# A nanobody against gas vesicle protein K

The target was gas vesicle protein K from Haloferacales, possibly just one domain of it, and the binder was a nanobody (VHH).

Target sequence: MEPELRGELEMAADELVTELVDLGLAETGQGPPSTEYILGMMEVILYGMIDDQLSESEMMVLDGDQVVREVRQIVYRREDDVRTELNQHDGGSINDTTTKIFDS

Starting nanobody: EVQLVESGGGLVQPGGSLRLSCAASGGTSSKYTIGWFRQAPGKEREFVAAISGRNETTAYADSVKGRFTISADNSKNTAYLQMNSLKPEDTAVYYCAKLSYRGLGDWGQGTLVTVSS

The two are predicted to dock like this:
């Protein structure tokens, strides 16, 4: 993947951590979002960004397996950030009266 | 604005197969990245698989690799999820979604898959 495109995906992934956690928590009528759910949403968005930014000729020469590996590396580097963001919100799984949120 | 309609859910025995469809309409572009997600009763929502519409790049959650295959028919604006070797733990409502970087997502209504004897 070209370094400039990868840099744009890295910046988007950083920005998306908070945005997707907030979106997932605001979805009512569904169960709570998992870390993997938020990372999956990020993954789908990053594939769409690649599709939007590349010309047809650039798309024709892409190694699809390499794209998946690189996108997943970008996404999963944010796994702990997503987990931390989800744990900071009141999900109801752990509730101290002091406003801190824990699992278990 | 894109409308997504899932279909193909149903009751199937363990080891069986189902094919889900996600038909997109009403949008201005036929080349979308489509993701499949699922939620079992009382469980958290999970990612299942994704396909890039233009590049046809595919990705899978580890729990479904080798059993599920995502594909697309761009002439019909439809993505498919072929689910083989189904297990009781695959029981869930399956949702397809088109997501964009600018924070707006289009989701289908969901289709129920039940894997049970």
């Amino acid at each position: 993947m070209e370094p400039e495109l990868r840099g744009e995906l890295e910046m988007a992934a950083d920005e998306l951590v908070t945005e997707l956690v907030d979106l997932g928590l605001a979805e009512t009528g569904q169960g709570p979002p998992s870390t993997e759910y938020i990372l999956g949403m990020m993954e789908v968005i990053l594939y769409g960004m690649i599709d939007d930014q590349l010309s047809e000729s650039e798309m024709m020469v892409l190694d699809g397996d390499q794209v998946v590996r690189e996108v997943r590396q970008i996404v999963y580097r944010r796994e702990d950030d997503v987990r931390t963001e989800l744990n900071q919100h009141d999900g109801g799984s752990i509730n101290d009266t002091t406003t801190k949120i824990f699992d278990s | 604005e894109v409308q997504l309609v899932e279909s193909g859910g149903g009751l199937v025995q363990p080891g069986g197969s189902l094919r889900l469809s996600c038909a997109a309409s009403g949008g201005t572009s036929s080349k979308y990245t489509i993701g499949w997600f699922r939620q079992a009763p009382g469980k958290e929502r999970e990612f299942v698989a994704a396909i890039s519409g233009r590049n046809e790049t595919t990705a899978y959650a580890d729990s479904v690799k080798g059993r599920f295959t995502i594909s697309a028919d761009n002439s019909k604006n439809t993505a498919y999820l072929q689910m083989n070797s189904l297990k009781p733990e695959d029981t869930a409502v399956y949702y397809c979604a088109k997501l964009s970087y600018r924070g707006l997502g289009d989701w289908g209504q969901g289709t129920l898959v039940t894997v049970s004897s």

The site centred on a target helix that included Y37, M41, V44, Y47 and D51. It extended to helical residues A12 to L16, the loop from Q30 to S34, and the stretch from E56 to R72. The nanobody met it with all three CDR loops and part of its framework. Numbering is sequential along each chain and follows no antibody scheme.

Nothing here was measured: the structures were predicted, and each mutation's effect came from comparing computed scores for the interface.

## The CDR loops along the central helix

The first design changed T to I at position 57, in CDR2, and predicted affinity increased greatly. Threonine had only grazed target Y47, G64, V67 and V68, whereas isoleucine packed against target Y47, I50, L62 and V67, a hydrophobic group that probably suited a nonpolar side chain. The pose also shifted: binder F47 gained packing on target E43 and V44, binder A59 reached target V68, and binder T33 lost its hydrogen bond to target D51. This design became the current lead.

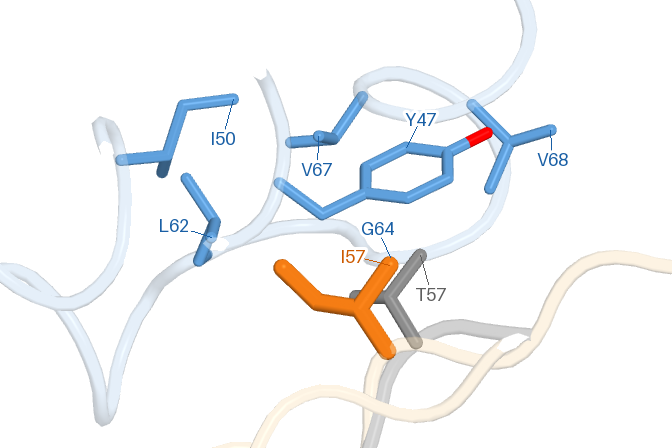
T to I at position 57 near target Y47, I50, L62 and V67, with the old side chain gray, the new one orange and target residues blue. Throughout, dashed lines are the polar contacts of just the one model drawn; the text follows the consensus of the predictions, so the two can differ.

The next design combined G to P at position 35, L to M at position 99 and Y to R at position 101, and it scored level with the current lead. In CDR1, proline packed on target V44, which glycine had hardly reached. In CDR3, methionine kept leucine's contacts with target M41, V44 and I45. Arginine formed salt bridges with target E15 and E19 but gave up tyrosine's packing on target A12 and M49. Gains and losses may have cancelled, and none of the three was kept.

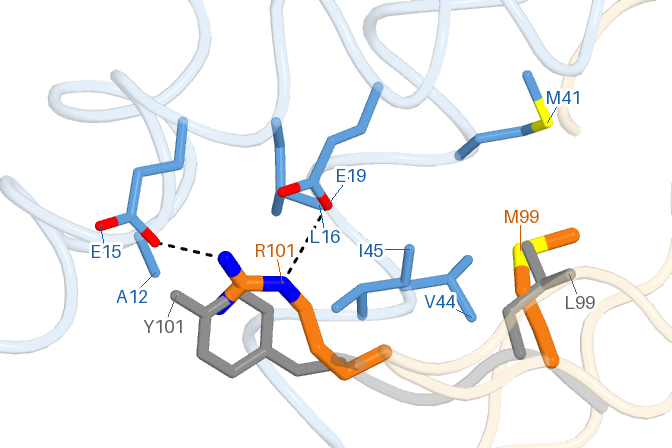
Y to R at position 101 and L to M at position 99, with target E15, L16, E19, M41, V44 and I45.

Changing K to R at position 31, in CDR1, left predicted affinity about the same. Both side chains merely brushed target D52, so one positive charge replaced another with no new interaction. The current lead stood.

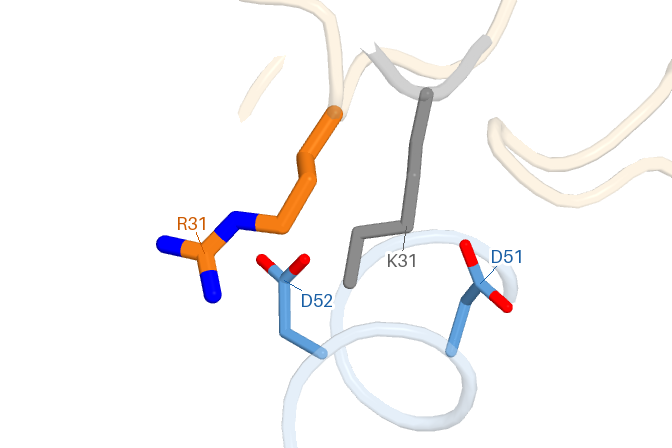
K to R at position 31, beside target D51 and D52.

With N to F at position 55, in CDR2, the design scored neither above nor below the current lead. In this pose neither residue held a steady contact with the target, so the ring apparently had nothing to pack against. It was not kept.

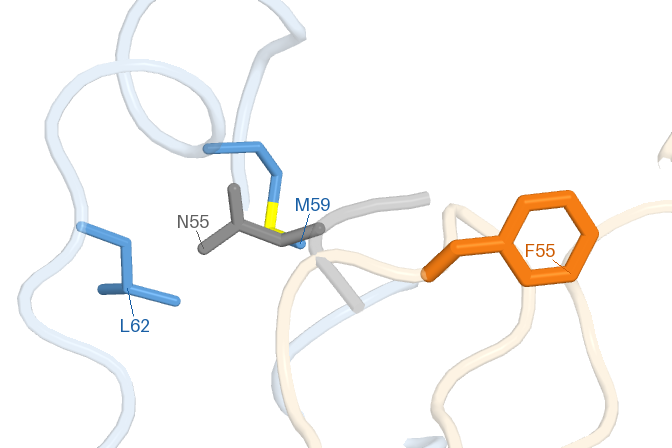
N to F at position 55, with target M59 and L62.

Predicted affinity increased with Y to F at position 101, in CDR3. Tyrosine had packed on target A12, L16, I45 and M49 and hydrogen-bonded to target E15. Phenylalanine lost that bond and the I45 contact, but packed on target A12, E15, L16 and M49. A hydroxyl must shed water to enter an interface, and on this largely nonpolar patch its hydrogen bond may not have repaid the cost. The design became the current lead, carrying I57 and F101.

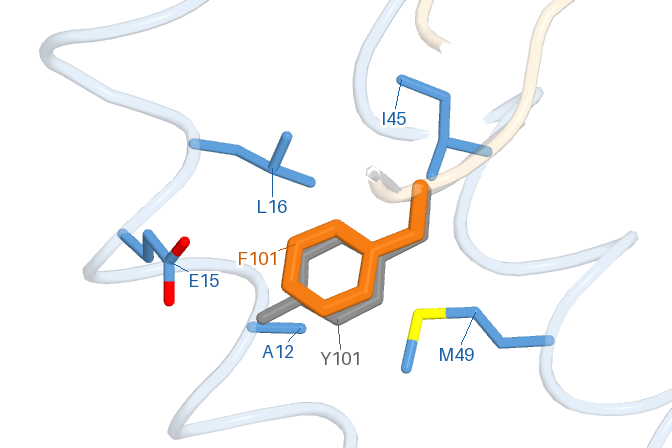
Y to F at position 101, among target A12, E15, L16, I45 and M49.

A design with T to V at position 33, in CDR1, scored below the current lead and was dropped. Valine kept threonine's packing on target V44 and G48 and added target Y47. Elsewhere, however, binder R54 lost a backbone hydrogen bond to target D51, and binder F101 lost its packing on target E15. Even this similarly shaped replacement may have unsettled the neighbouring loops.

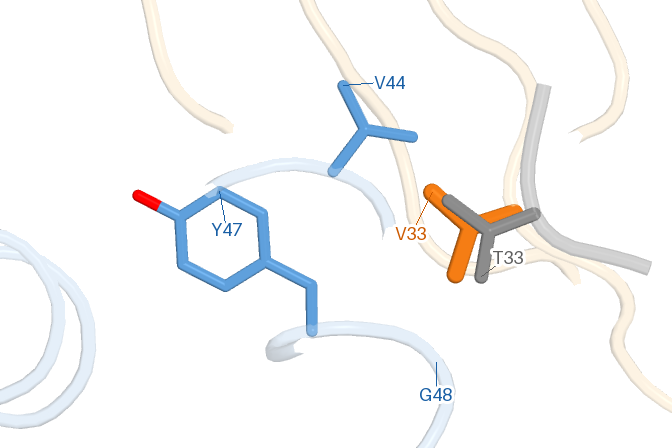
T to V at position 33, against target V44, Y47 and G48.

## Around the rim of the site

After L to W at position 104, in CDR3, predicted affinity decreased sharply. Leucine had lain just within reach of target L16, E19, L20 and I45. The tryptophan variant could not be placed reliably on the target, so its contacts were unknown, although crowding by the large ring was a plausible cause. Leucine stayed.

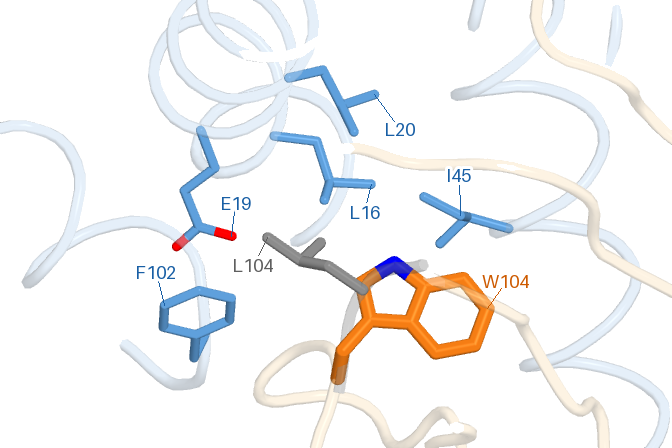
L to W at position 104, with target L16, E19, L20 and I45.

The mutation T to A at position 28, in CDR1, made no real difference to the score. Neither residue engaged the target steadily. A salt bridge appeared between binder R45 and target E27, far from the mutation, but the current lead was unchanged.

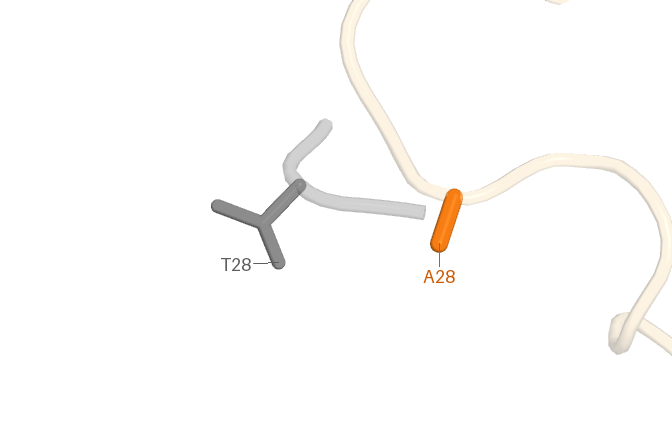
T to A at position 28, with the old binder laid onto the new pose and no target residue close enough to draw.

Replacing R with I at position 102, in CDR3, decreased predicted affinity. Arginine had formed a salt bridge with target E15, while isoleucine found no lasting contact. Losing that charge pair was the likely cause, and arginine was retained.

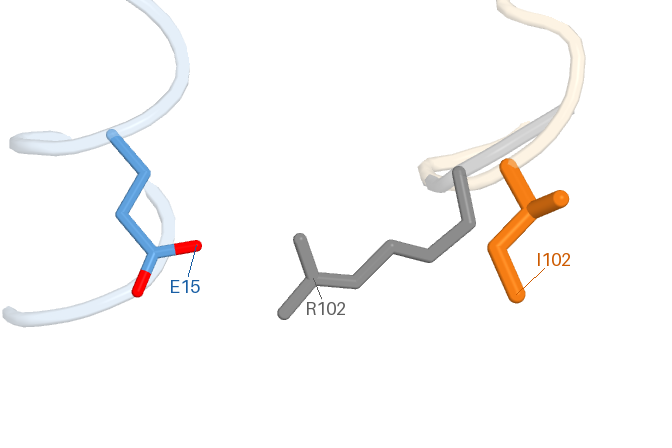
R to I at position 102, near target E15.

## The face around target V44 and Y47

The design with S to K at position 52, in CDR2, scored far below the current lead. Serine had packed on target D51 alone. Lysine formed a salt bridge with it and packed on target Y47, I50, D51 and M59, and a few contacts appeared elsewhere. But binder R54 lost its hydrogen bonds with target D51 and L54, and binder F47 came off target V44. The long, charged side chain probably displaced interactions worth more than those it made, and it was not kept.

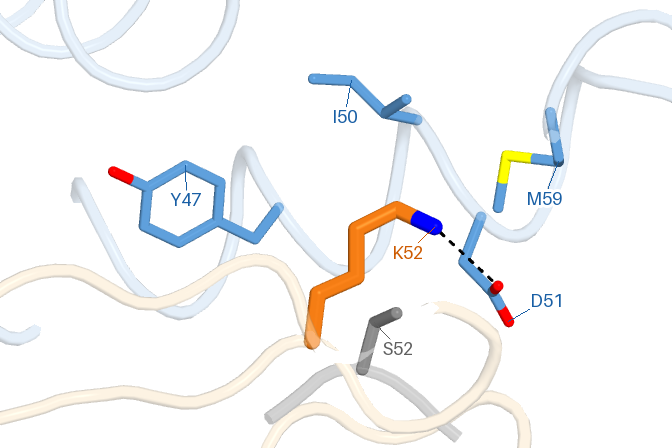
S to K at position 52, with target Y47, I50, D51 and M59.

A large decrease in predicted affinity followed L to I at position 99, in CDR3. Leucine had packed on target M41, V44 and I45. Isoleucine reached only the last two, and binder F101 lost its packing on target E15. The two residues are isomers, but isoleucine branches closer to the backbone, which may have spoiled the fit. Leucine remained.

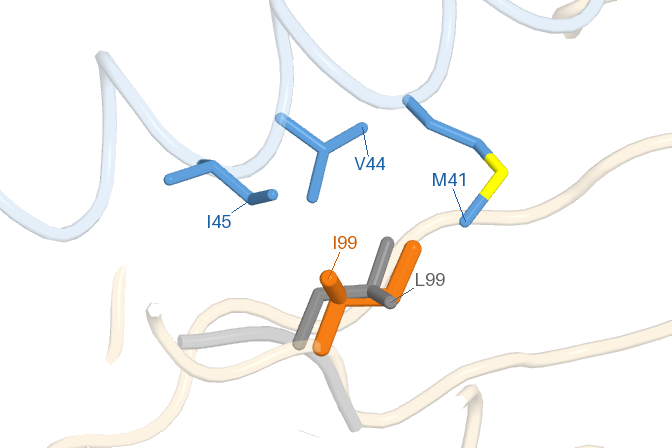
L to I at position 99, facing target M41, V44 and I45.

Changing A to I at position 59, in CDR2, also put the design far below the current lead. Alanine had packed on target Y47 and V68, and the variant gave no trustworthy model of the complex. There may have been room for little more than a methyl group, so alanine stayed as it was.

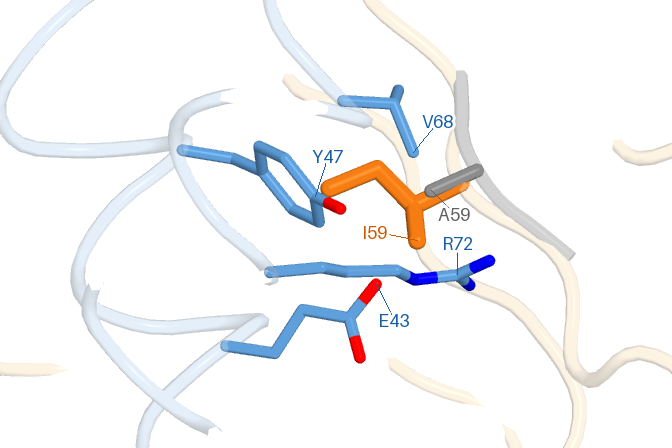
A to I at position 59, with the variant laid onto the earlier design's pose beside target E43, Y47, V68 and R72.

With G to Q at position 35, in CDR1, predicted affinity decreased steeply and the design was set aside. Glutamine packed on target V44, which glycine had only skimmed, and binder W107 gained target E27. Meanwhile binder F37 lost its packing on target G40, M41 and V44. The compact proline had been tolerated in a combination, so glutamine's length and polarity may have been what pushed the framework off the helix.

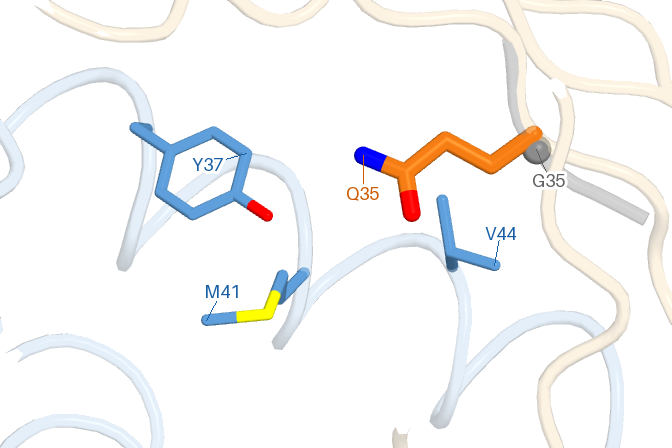
G to Q at position 35, with target Y37, M41 and V44.

## The two flanks of the central helix

One design combined K to R at position 31, Y to L at position 32 and I to V at position 57, and it scored above the current lead. Lysine had made no steady contact, but arginine now formed salt bridges with target D51 and E56, hydrogen-bonded to the backbone of target D51 and L54, and packed on target M59. Neither residue at position 32 held a contact. Valine kept target Y47 and V67 while giving up I50 and L62. Binder R45 gained backbone hydrogen bonds with target P32 and S34, and binder T33 and F47 lost their packing on target V44.

The arginine suited this acidic patch, yet the same mutation alone had changed nothing, so no single mutation could take the credit. The design became the current lead, carrying R31, L32, V57 and F101.

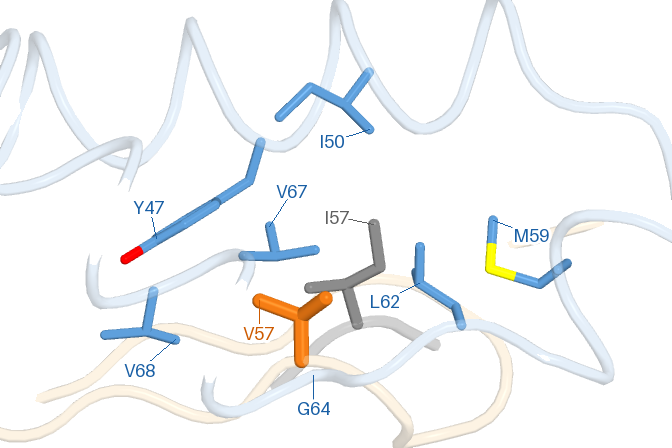
I to V at position 57, with target Y47, I50, L62 and V67.

Predicted affinity held steady after F to W at position 101. Tryptophan packed on the same target residues, A12, E15, L16 and M49, and binder S52 gained a hydrogen bond to the backbone of target Y47. The patch seemed to accept a larger ring without rewarding it, and phenylalanine stayed.

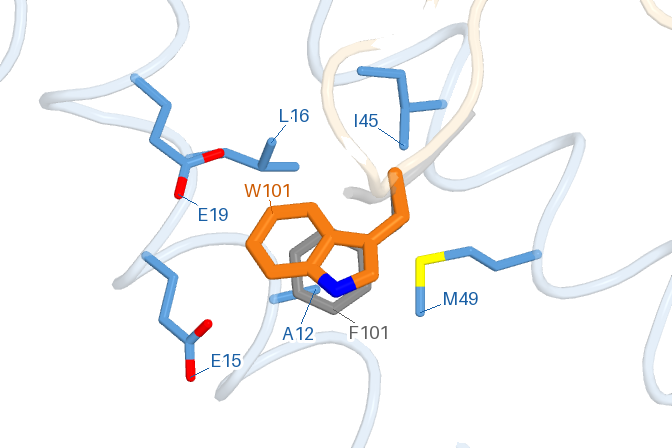
F to W at position 101, among target A12, E15, L16 and M49.

The mutation E to L at position 56, in CDR2, scored below the current lead and was dropped. Glutamate had made only glancing contact with target M59, L62 and G64, while leucine packed on M59. However, binder R31 lost its salt bridge with target E56, and binder R45 lost its backbone bonds with target P32 and S34. Those losses probably outweighed the added packing.

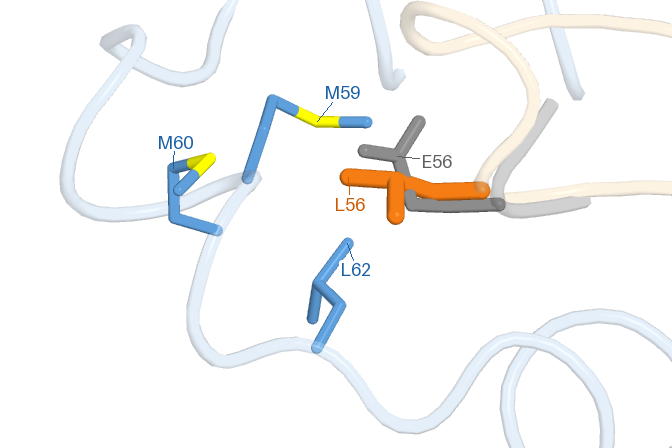
E to L at position 56, near target M59, M60 and L62.

When V was changed to S at position 57, predicted affinity decreased greatly. Valine had packed on target Y47 and V67, but serine only skirted target G64 and V68. Binder A59 also lost target V68, and binder Y60 lost its backbone hydrogen bond to target R72. Like the original threonine, serine was probably too polar for this hydrophobic surface. Valine was retained.

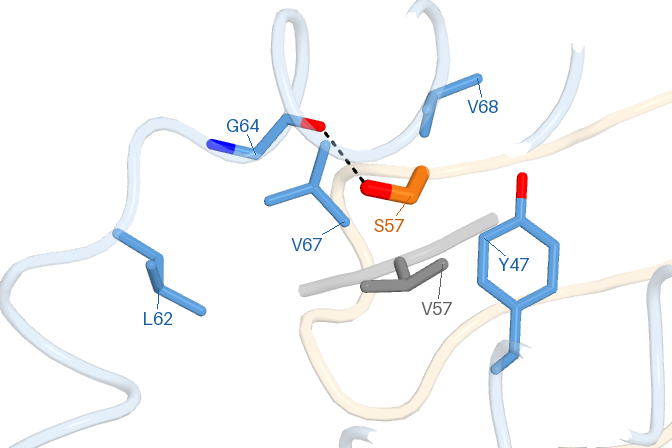
V to S at position 57, with target Y47, G64, V67 and V68.

## CDR3 and its neighbours on the helix

A design combining I to T at position 34, S to T at position 52 and L to I at position 99 scored far below the current lead. Position 34, in CDR1, lost its faint contact with target V44. T52 packed on target Y47 and D51, which serine had scarcely touched, and I99 again missed target M41. Binder R31 lost its salt bridge with target E56, and binder E44 came close to the like-charged target E36. The earlier result made I99 a likely contributor, though the effects could not be separated. None was carried forward.

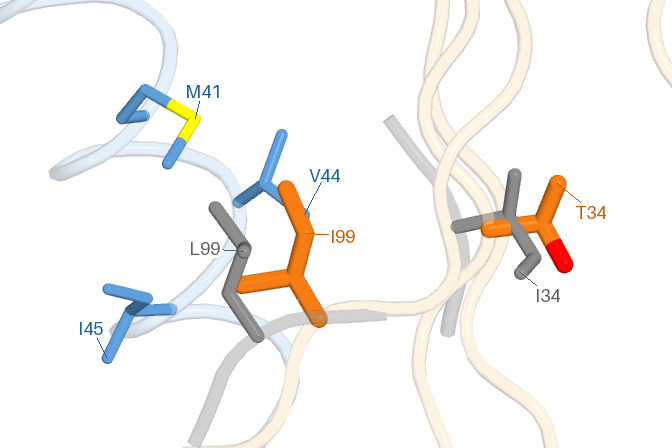
L to I at position 99 and I to T at position 34, with target M41, V44 and I45.

Made alone on the current lead, L to I at position 99 again caused a large decrease in predicted affinity. This time isoleucine kept target M41 and I45 but lost V44. Binder R102 lost its salt bridge with target E15, binder R45 lost its backbone bonds with target P32 and S34, and binder E46 approached the like-charged target E36. In no design did isoleucine cover all three of leucine's partners, which pointed to shape as the problem. The current lead stood.

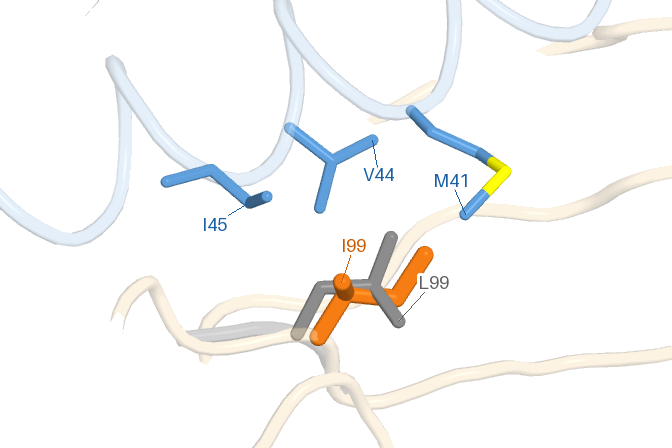
L to I at position 99, against target M41, V44 and I45.

## The interface as a whole

The best design carried four mutations: K to R at position 31, Y to L at position 32, T to V at position 57 and Y to F at position 101. It scored far above the starting nanobody, and its interface was predicted with confidence.

Final nanobody: EVQLVESGGGLVQPGGSLRLSCAASGGTSSRLTIGWFRQAPGKEREFVAAISGRNEVTAYADSVKGRFTISADNSKNTAYLQMNSLKPEDTAVYYCAKLSFRGLGDWGQGTLVTVSS

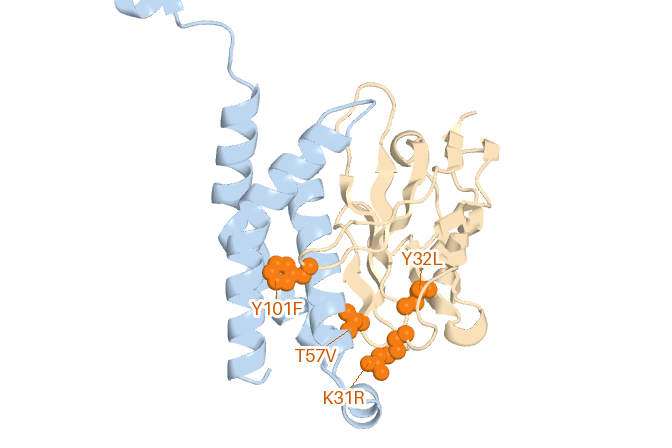
The whole final complex, with the target pale blue, the binder pale orange and the side chains that differ from the start as orange spheres.

The predictions favored three hydrophobic anchors on the binder. Position 57 needed isoleucine or valine against target Y47 and V67. Position 99 needed leucine, or possibly methionine, across target M41, V44 and I45. Position 101 did best with phenylalanine or tryptophan on target A12, L16 and M49. At the acidic edges, binder R102 paired with target E15, and binder R31, in the company of L32 and V57, paired with target D51 and E56. The framework supported these, with binder F37 and W107 on target Y37 and M41, and binder R45 along the backbone of target P32 and S34.

The predictions also favored keeping binder positions 35, 52 and 59 small, and leaving T33 and E56 in place. They argued against a small polar residue at position 57, isoleucine at 99, loss of the charge at 102 and tryptophan at 104. On this target, a side chain that added contacts of its own often lowered predicted affinity when established contacts nearby were lost.